# Fitting a helical minibinder to a bacterial heme-binding protein

A surface that mixes oily and polar groups poses a difficult chemical problem. Covering its nonpolar parts releases water favorably, but any hydroxyl or charge buried along with them needs a new partner. The site on this bacterial heme-binding protein was such a surface, and the binder was a 67-residue protein with three helices.

Target sequence: MNKSLPRASISLAMAKKMAQAAEDKAIKINVPVVISVVDCGANTLLIQRMDNAFVTSVDISLNKAWSACCLKQPTHEITDVVQPGQSLYGLQLTNQQRIVIFGGGFPIIENGQVIGAVGVSGGTVEQDMEIARSALDCFNAE

Starting binder: SRKERARALLEAAQEALEELKKDPGSEEARDAVDLFASIYLELYGDKGDPDLFEQFQELVDEWRELQ

Structure prediction before any mutation:
Amino acid sequence: MNKSLPRASISLAMAKKMAQAAEDKAIKINVPVVISVVDCGANTLLIQRMDNAFVTSVDISLNKAWSACCLKQPTHEITDVVQPGQSLYGLQLTNQQRIVIFGGGFPIIENGQVIGAVGVSGGTVEQDMEIARSALDCFNAE
Amino acid sequence: SRKERARALLEAAQEALEELKKDPGSEEARDAVDLFASIYLELYGDKGDPDLFEQFQELVDEWRELQ
Repeated sequence: MNKSLPRASISLAMAKKMAQAAEDKAIKINVPVVISVVDCGANTLLIQRMDNAFVTSVDISLNKAWSACCLKQPTHEITDVVQPGQSLYGLQLTNQQRIVIFGGGFPIIENGQVIGAVGVSGGTVEQDMEIARSALDCFNAE
Repeated sequence: SRKERARALLEAAQEALEELKKDPGSEEARDAVDLFASIYLELYGDKGDPDLFEQFQELVDEWRELQ
């Protein structure tokens, strides 16, 4: 019996590289965003707000990362199950309303484990997801 | 309806932007535009009414010029 569970967690150094890749993409498509990265415990590692990004996107991007980390899935995969009449209607009212139910949050996965998450807010949901995927591509290319 | 809620949110953002134009130092007006625009974008984005989205894009362009 193991008395403890080892948990891999994304490093700050890697989180910085991911945030830069996301920012590079956001600049390319001319969408100012906030990029948040959390560790395996959903603790904040960084929040990077581009100039002219919405201030409210600071909290939204962090909660996208937090939600993706805690729920172990992209935030856009939650949307349908939380609609009225669906099995998890009301999920967004739990956890002091931190759970984001629209896209732009993605877990960071290594060897089948969630080691952190990234969240992007500032564009349309599609733009946020495109930018967040650039961060994931950076991680996967290492 | 969803379209009526989107229009109401966009109108609130437009109203706040006009207040900001009249008083660029208003933190209240600045915060209101930021809040309403970001919520509109995350909830409705370009998936709803295309005319409303075009008006939204114009609002955001003006807002960013004031930053």

All structures and outcomes described here were computed, and none was measured. Changes always refer to the binder, and each variant was compared with the parent sequence, meaning the best design up to that point.

## The binder's second and third helices

The first variant combined Asp34Glu and Ser38Val in helix 2 with Gly48Asp and Gln67Arg in loops, and was predicted to leave binding about the same. Neither it nor the starting design could be placed reliably on the target, so there were no contacts to compare.

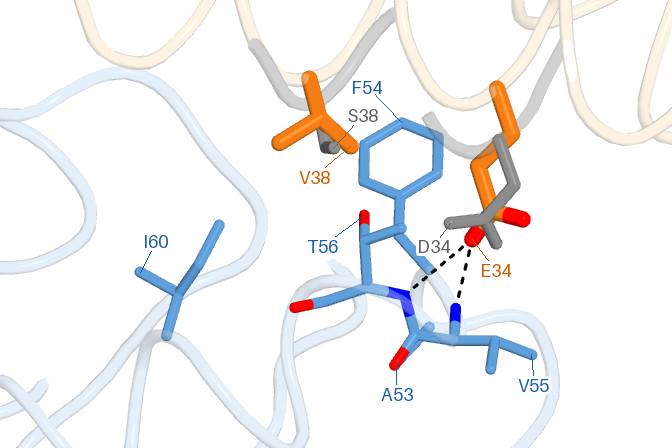
Asp34Glu and Ser38Val are shown with target Phe54, Val55 and Thr56, with old side chains in gray, new ones in orange and target residues in blue. Dashes in these pictures mark polar contacts in a single prediction; the description keeps to bonds found in a majority of the models.

Asp34Asn and Leu41Gln in helix 2, together with Phe53Ser and Arg64Lys in helix 3, were expected to hurt. Two nonpolar side chains had become polar, but with the binding mode still uncertain, no contact could account for the decline.

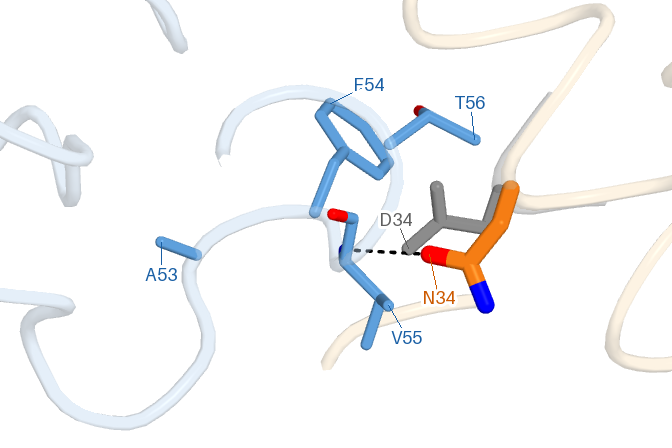
Asp34Asn is shown with target Ala53, Phe54, Val55 and Thr56.

A variant carrying Leu41Arg, Glu42Lys, Asp46Val and Gln67Met was inferior by the score. It made the end of helix 2 and the following loop considerably more positive. Again, no dependable complex emerged to explain the result.

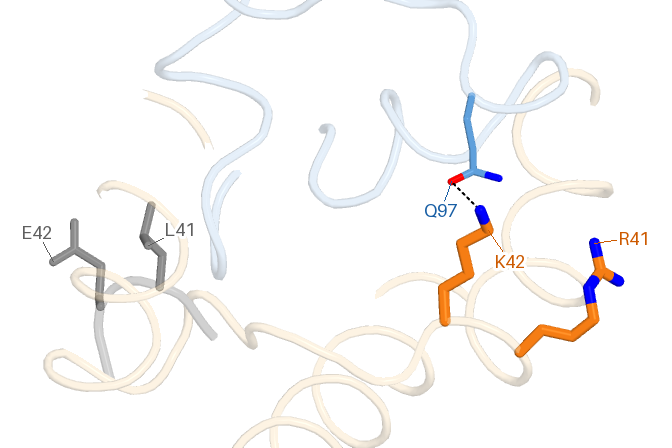
Glu42Lys and Leu41Arg are shown with target Gln97, with the old binder laid onto the new pose.

Trp63Phe, a single change in helix 3, was predicted to improve binding, and this variant became the parent sequence. The binder now took up a well-defined position, although Phe63 itself made no consistent contact with the target. The smaller ring may have acted indirectly, perhaps by letting the helices settle differently.

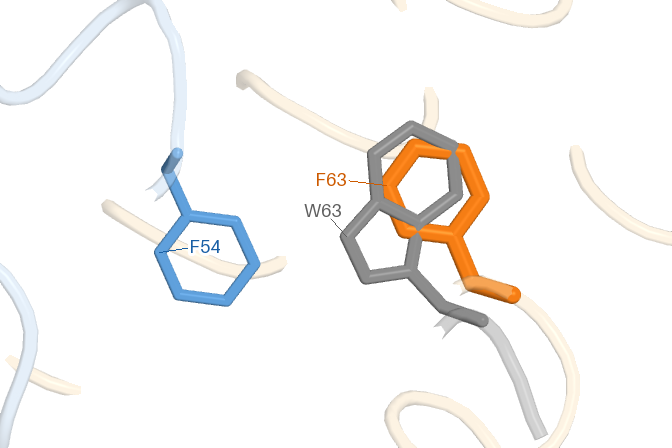
Trp63Phe is shown with target Phe54.

## Helix 2 and the loop that follows

Asp34Val and Leu35Ala in helix 2, with Gly45Pro and Asp46Glu in the next loop, were predicted to impair binding severely. In the parent sequence, Asp34 lay against target Phe54 and Val55, hydrogen bonding to the backbone of Val55 and Thr56 and to the Thr56 side chain. Binder Leu35 rested on target Thr56, Gly45 grazed target Thr124, and Asp46 hydrogen bonded to target Thr124 and the backbone of Val125 and Glu126.

The variant had no reliable placement. A valine side chain cannot accept hydrogen bonds and proline restricts a loop, but neither effect was tested alone.

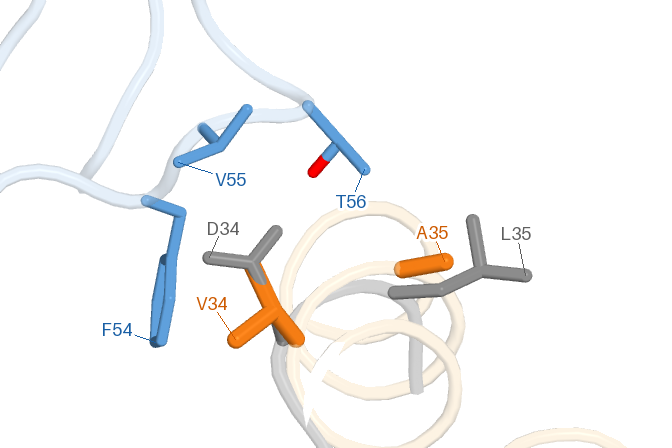
Asp34Val and Leu35Ala are shown with target Phe54, Val55 and Thr56.

Leu35Tyr on its own made little difference to predicted binding and was not retained. Tyrosine only brushed target Thr56, where leucine had packed. Binder Ser38 gained packing on target Thr56 and binder Lys47 on target Glu126, while the hydrogen bonds from binder Asp46 disappeared. These shifts may have offset one another, or may simply have mattered little.

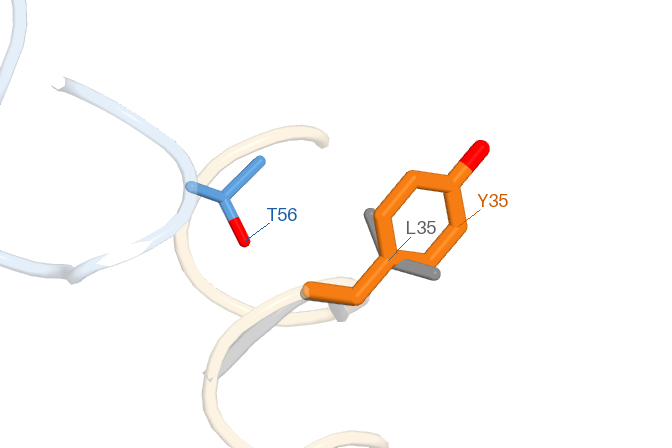
Leu35Tyr is shown with target Thr56.

Glu42Gly, in helix 2, was predicted to weaken binding greatly. The glutamate had formed a salt bridge with target Lys64, hydrogen bonded to target Ser121 and packed against target Phe102, despite the like charge of target Asp128 nearby. Glycine offered none of this, and the complex became uncertain. The lost interactions were the likely cause, although glycine also tends to destabilize helices.

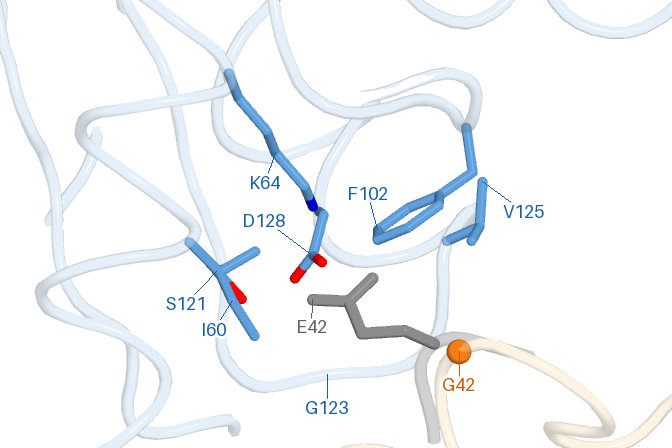
Glu42Gly is shown with target Lys64, Phe102, Ser121 and Asp128.

## The surface around target Phe54

The combination of Ser38Val, Leu41Met, Phe53Tyr and Val60Glu was far inferior by the score. Binder Ser38, Leu41 and Val60 had all packed on target Phe54, with Ser38 also hydrogen bonding to target Thr56. Binder Leu41 had reached target Gly123 and Thr124, and binder Phe53 also rested on that threonine. Removing a hydroxyl and adding a charge beside the aromatic ring could both have contributed to the loss of a defined complex.

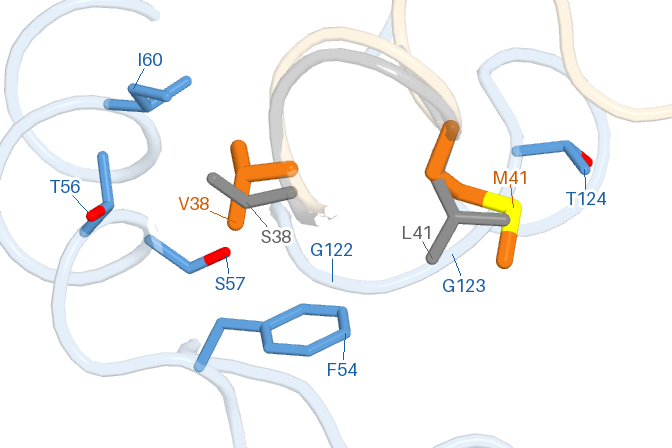
Leu41Met and Ser38Val are shown with target Phe54, Thr56, Gly123 and Thr124.

Leu41Ile, Glu42Met, Val60Thr and Arg64Lys together were expected to hurt badly. Methionine is roughly as long as glutamate but cannot form its salt bridge with target Lys64. The other changes altered residues that had covered target Phe54 and, in the case of binder Arg64, packed on target Pro32 and hydrogen bonded to the target's Asn52 backbone. No trustworthy placement remained to separate these effects.

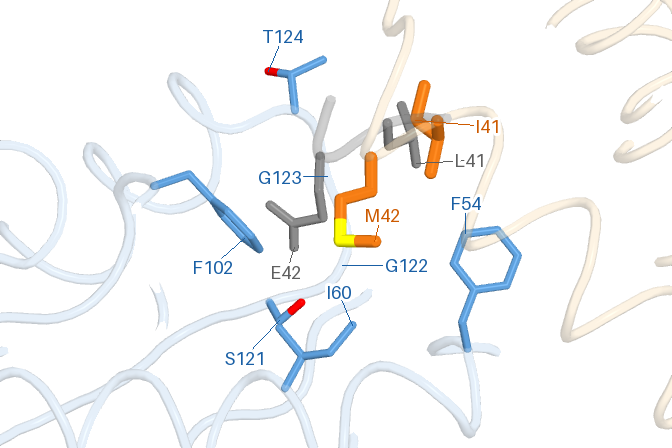
Glu42Met and Leu41Ile are shown with target Phe54, Phe102 and Ser121.

With Ser38Thr, Glu42Asn, Asp46Tyr and Arg64Glu, binding was predicted to weaken sharply. The binding mode was again unresolved. Asparagine at position 42 was probably too short, as well as uncharged, to replace glutamate. Tyrosine also displaced the loop's hydrogen-bonding aspartate, and a glutamate side chain at position 64 could not donate arginine's hydrogen bond to the target backbone.

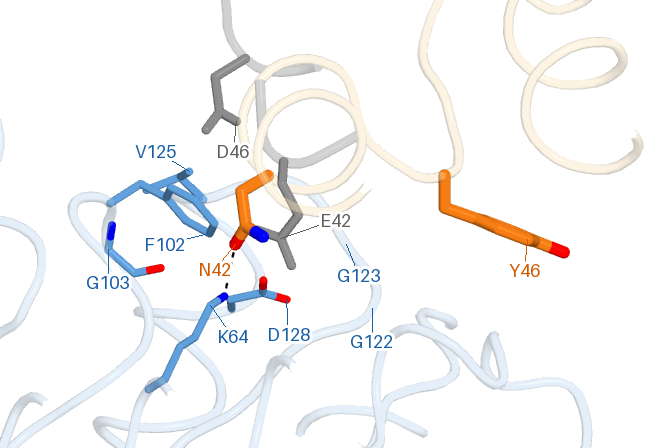
Glu42Asn and Asp46Tyr are shown with target Lys64, Phe102, Val125 and Asp128.

## The contacts near target Thr56

Ser26Asp and Gly48Val in loops, with Ser38Asn and Leu43Gln in helix 2, were predicted to strengthen binding, and all four entered the parent sequence. Asn38 kept serine's packing on target Phe54 and its hydrogen bond to target Thr56, and added one to target Ser57. Binder Gln43, like the leucine before it, only skimmed target Phe102, and neither loop position made a lasting contact.

The longer reach of the amide was a plausible source of the gain, though it was not isolated. Binder Asp46 lost its hydrogen bonds here too, suggesting that they were dispensable.

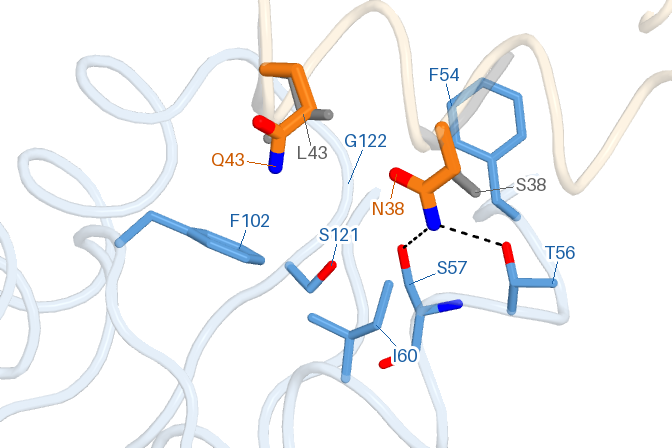
Ser38Asn and Leu43Gln are shown with target Phe54, Thr56, Ser57 and Phe102.

Ala12Lys in helix 1, Leu35Tyr and Tyr44Phe in helix 2, and Phe56Leu in helix 3 were predicted to improve binding greatly, and all were carried forward. Only Tyr35 consistently touched the target, packing on Thr56 as leucine had, and this change alone had been neutral in an earlier parent sequence. Binder Leu41 lost its contact with target Gly123, and binder Phe63 lost a marginal one with target Phe54. The contacts did not explain the gain, which may have arisen within the binder's own fold.

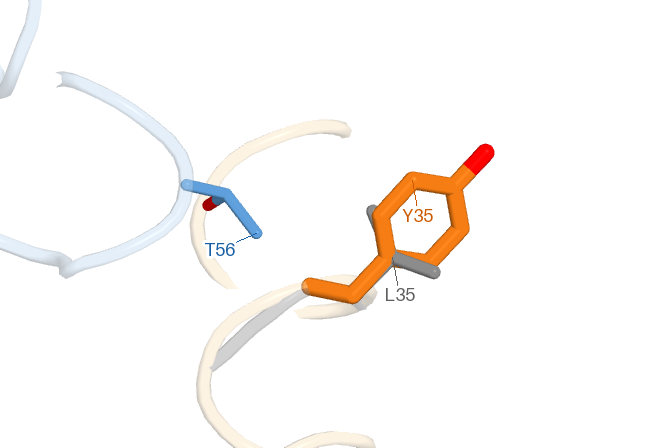
Leu35Tyr is shown with target Thr56.

## The region around target Lys64

The single change Glu42Tyr was far inferior by the score. Tyrosine could in principle have packed on target Phe102 and offered a hydroxyl to target Ser121, yet no convincing complex formed. Since both a tiny and a bulky neutral residue had now fared poorly here, the glutamate's charge and fit seemed to matter more than bulk.

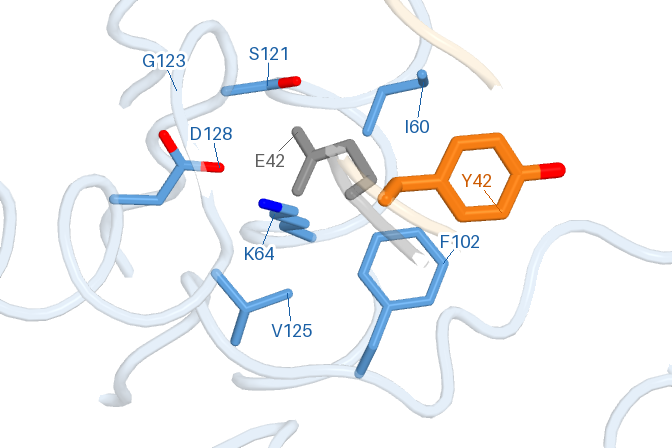
Glu42Tyr is shown with target Lys64, Phe102, Ser121 and Asp128.

Asp34Ala, Glu42Arg, Asp46Glu and Phe53Tyr were together predicted to impair binding heavily. Arginine might have suited target Asp128, but it would also have faced the positive charge of target Lys64. Alanine meanwhile removed the carboxylate that had hydrogen bonded to target Val55 and Thr56. Either could have left the binder without a settled position, and the other two changes could not be judged separately.

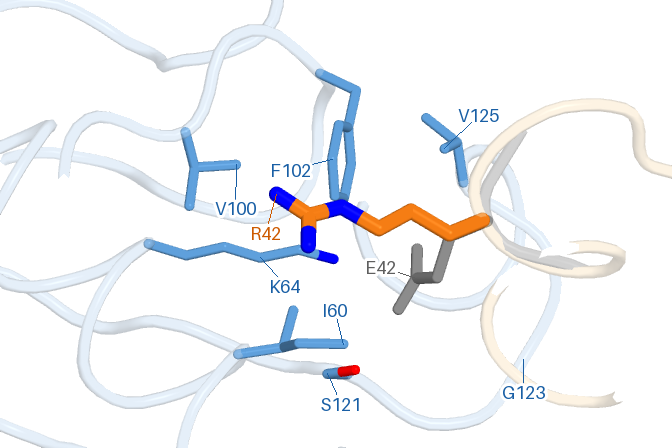
Glu42Arg is shown with target Lys64, Phe102 and Ser121, with the variant laid onto the earlier design's pose.

## The aromatic contact and its surroundings

A variant with Ala37Glu, Asn38Val, Leu41Phe and Gly45Pro was expected to hurt substantially. Binder Ala37, Asn38 and Leu41 had lined one face of helix 2 against target Phe54. Larger side chains at positions 37 and 41 may have crowded that ring, while valine could not keep the hydrogen bonds to target Thr56 and Ser57. With the placement now uncertain, these remained inferences.

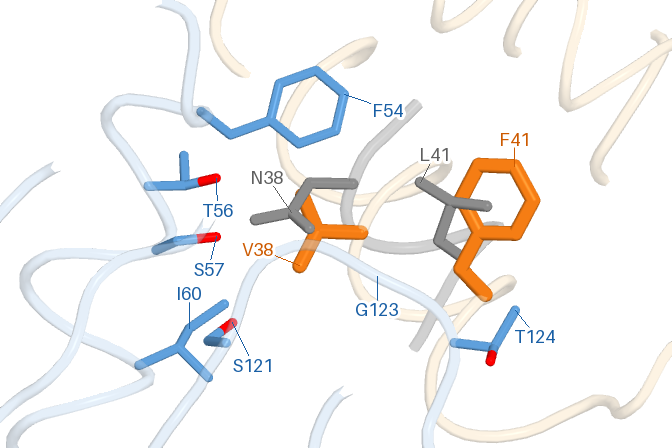
Asn38Val and Leu41Phe are shown with target Phe54, Thr56 and Ser57.

Val60Glu alone, in helix 3, was predicted to weaken binding markedly. The complex stayed well defined, and glutamate packed on target Phe54 as valine had. Binder Leu41 and Phe63 even regained their contacts, but binder Arg64 lost its hold on target Pro32 and Asn52. A carboxylate is costly to strip of water beside a nonpolar ring, and it may also have drawn the nearby arginine away.

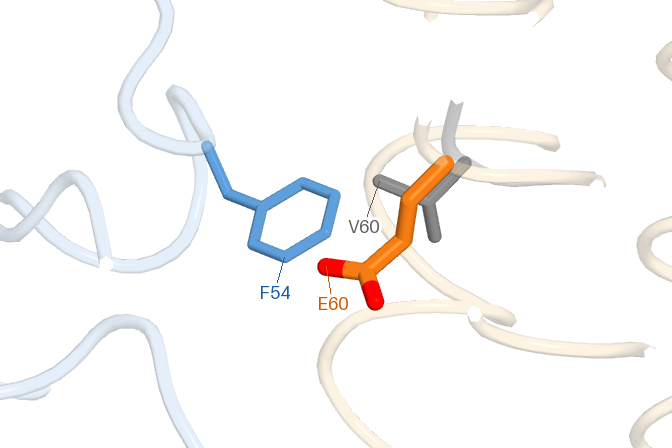
Val60Glu is shown with target Phe54.

Asp34Glu, Ala37Pro, Val60Trp and Arg64Thr gave a variant that was much inferior by the score. It had no reliable binding mode, and several causes were possible. Glutamate lengthened a side chain already hydrogen bonded to the target backbone, proline probably distorted helix 2, tryptophan may have crowded target Phe54, and threonine lacked arginine's reach toward target Asn52.

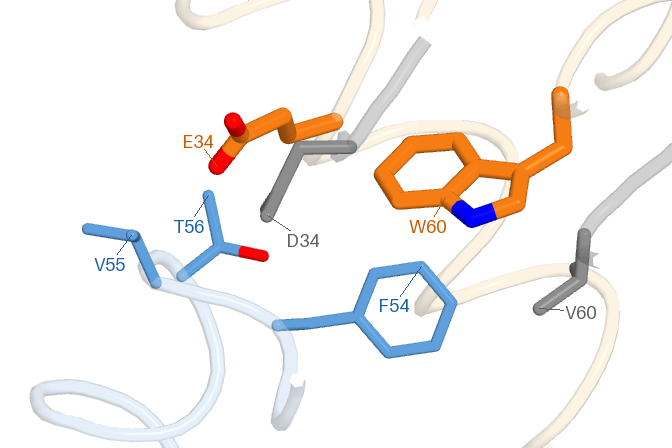
Asp34Glu and Val60Trp are shown with target Phe54, Val55 and Thr56.

Phe36Tyr, in helix 2, left predicted binding essentially unchanged and was not kept. Neither ring made sustained contact with the target, so the added hydroxyl apparently had little to affect.

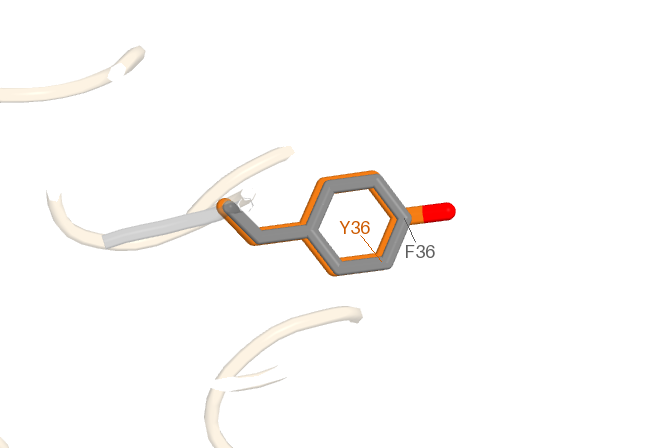
Phe36Tyr is shown, with no target residue close enough to be drawn.

## What the site favored

The best design carried Ala12Lys, Ser26Asp, Leu35Tyr, Ser38Asn, Leu43Gln, Tyr44Phe, Gly48Val, Phe56Leu and Trp63Phe. It was predicted to bind far better than the starting design, through a confidently modelled interface.

Final binder: SRKERARALLEKAQEALEELKKDPGDEEARDAVDYFANIYLEQFGDKVDPDLFEQLQELVDEFRELQ

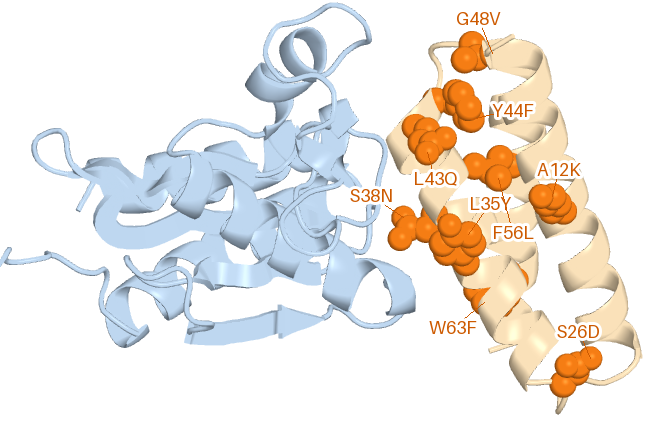
The final complex is shown with the target in pale blue, the binder in pale orange and the side chains that differ from the start as orange spheres.

The predictions favored nonpolar cover for target Phe54, supplied by binder Ala37, Leu41 and Val60, with well-matched polar groups around it. Glutamate at binder position 42, paired with target Lys64 and Ser121, had the clearest support from single changes. Binder Asp34 served the target backbone at Val55 and Thr56, Asn38 reached target Thr56 and Ser57, and Arg64 reached target Pro32 and Asn52, although these positions were changed only in combinations. Binder Phe53 covered target Thr124, and position 35 accepted either leucine or tyrosine against target Thr56.

Above all, the predictions argued against giving up the glutamate at position 42 or placing a negative charge at position 60. Less directly, they disfavored prolines in or just after helix 2 and bulkier side chains around target Phe54. They also favored attention to residues with little or no target contact, such as the phenylalanine that replaced tryptophan at binder position 63.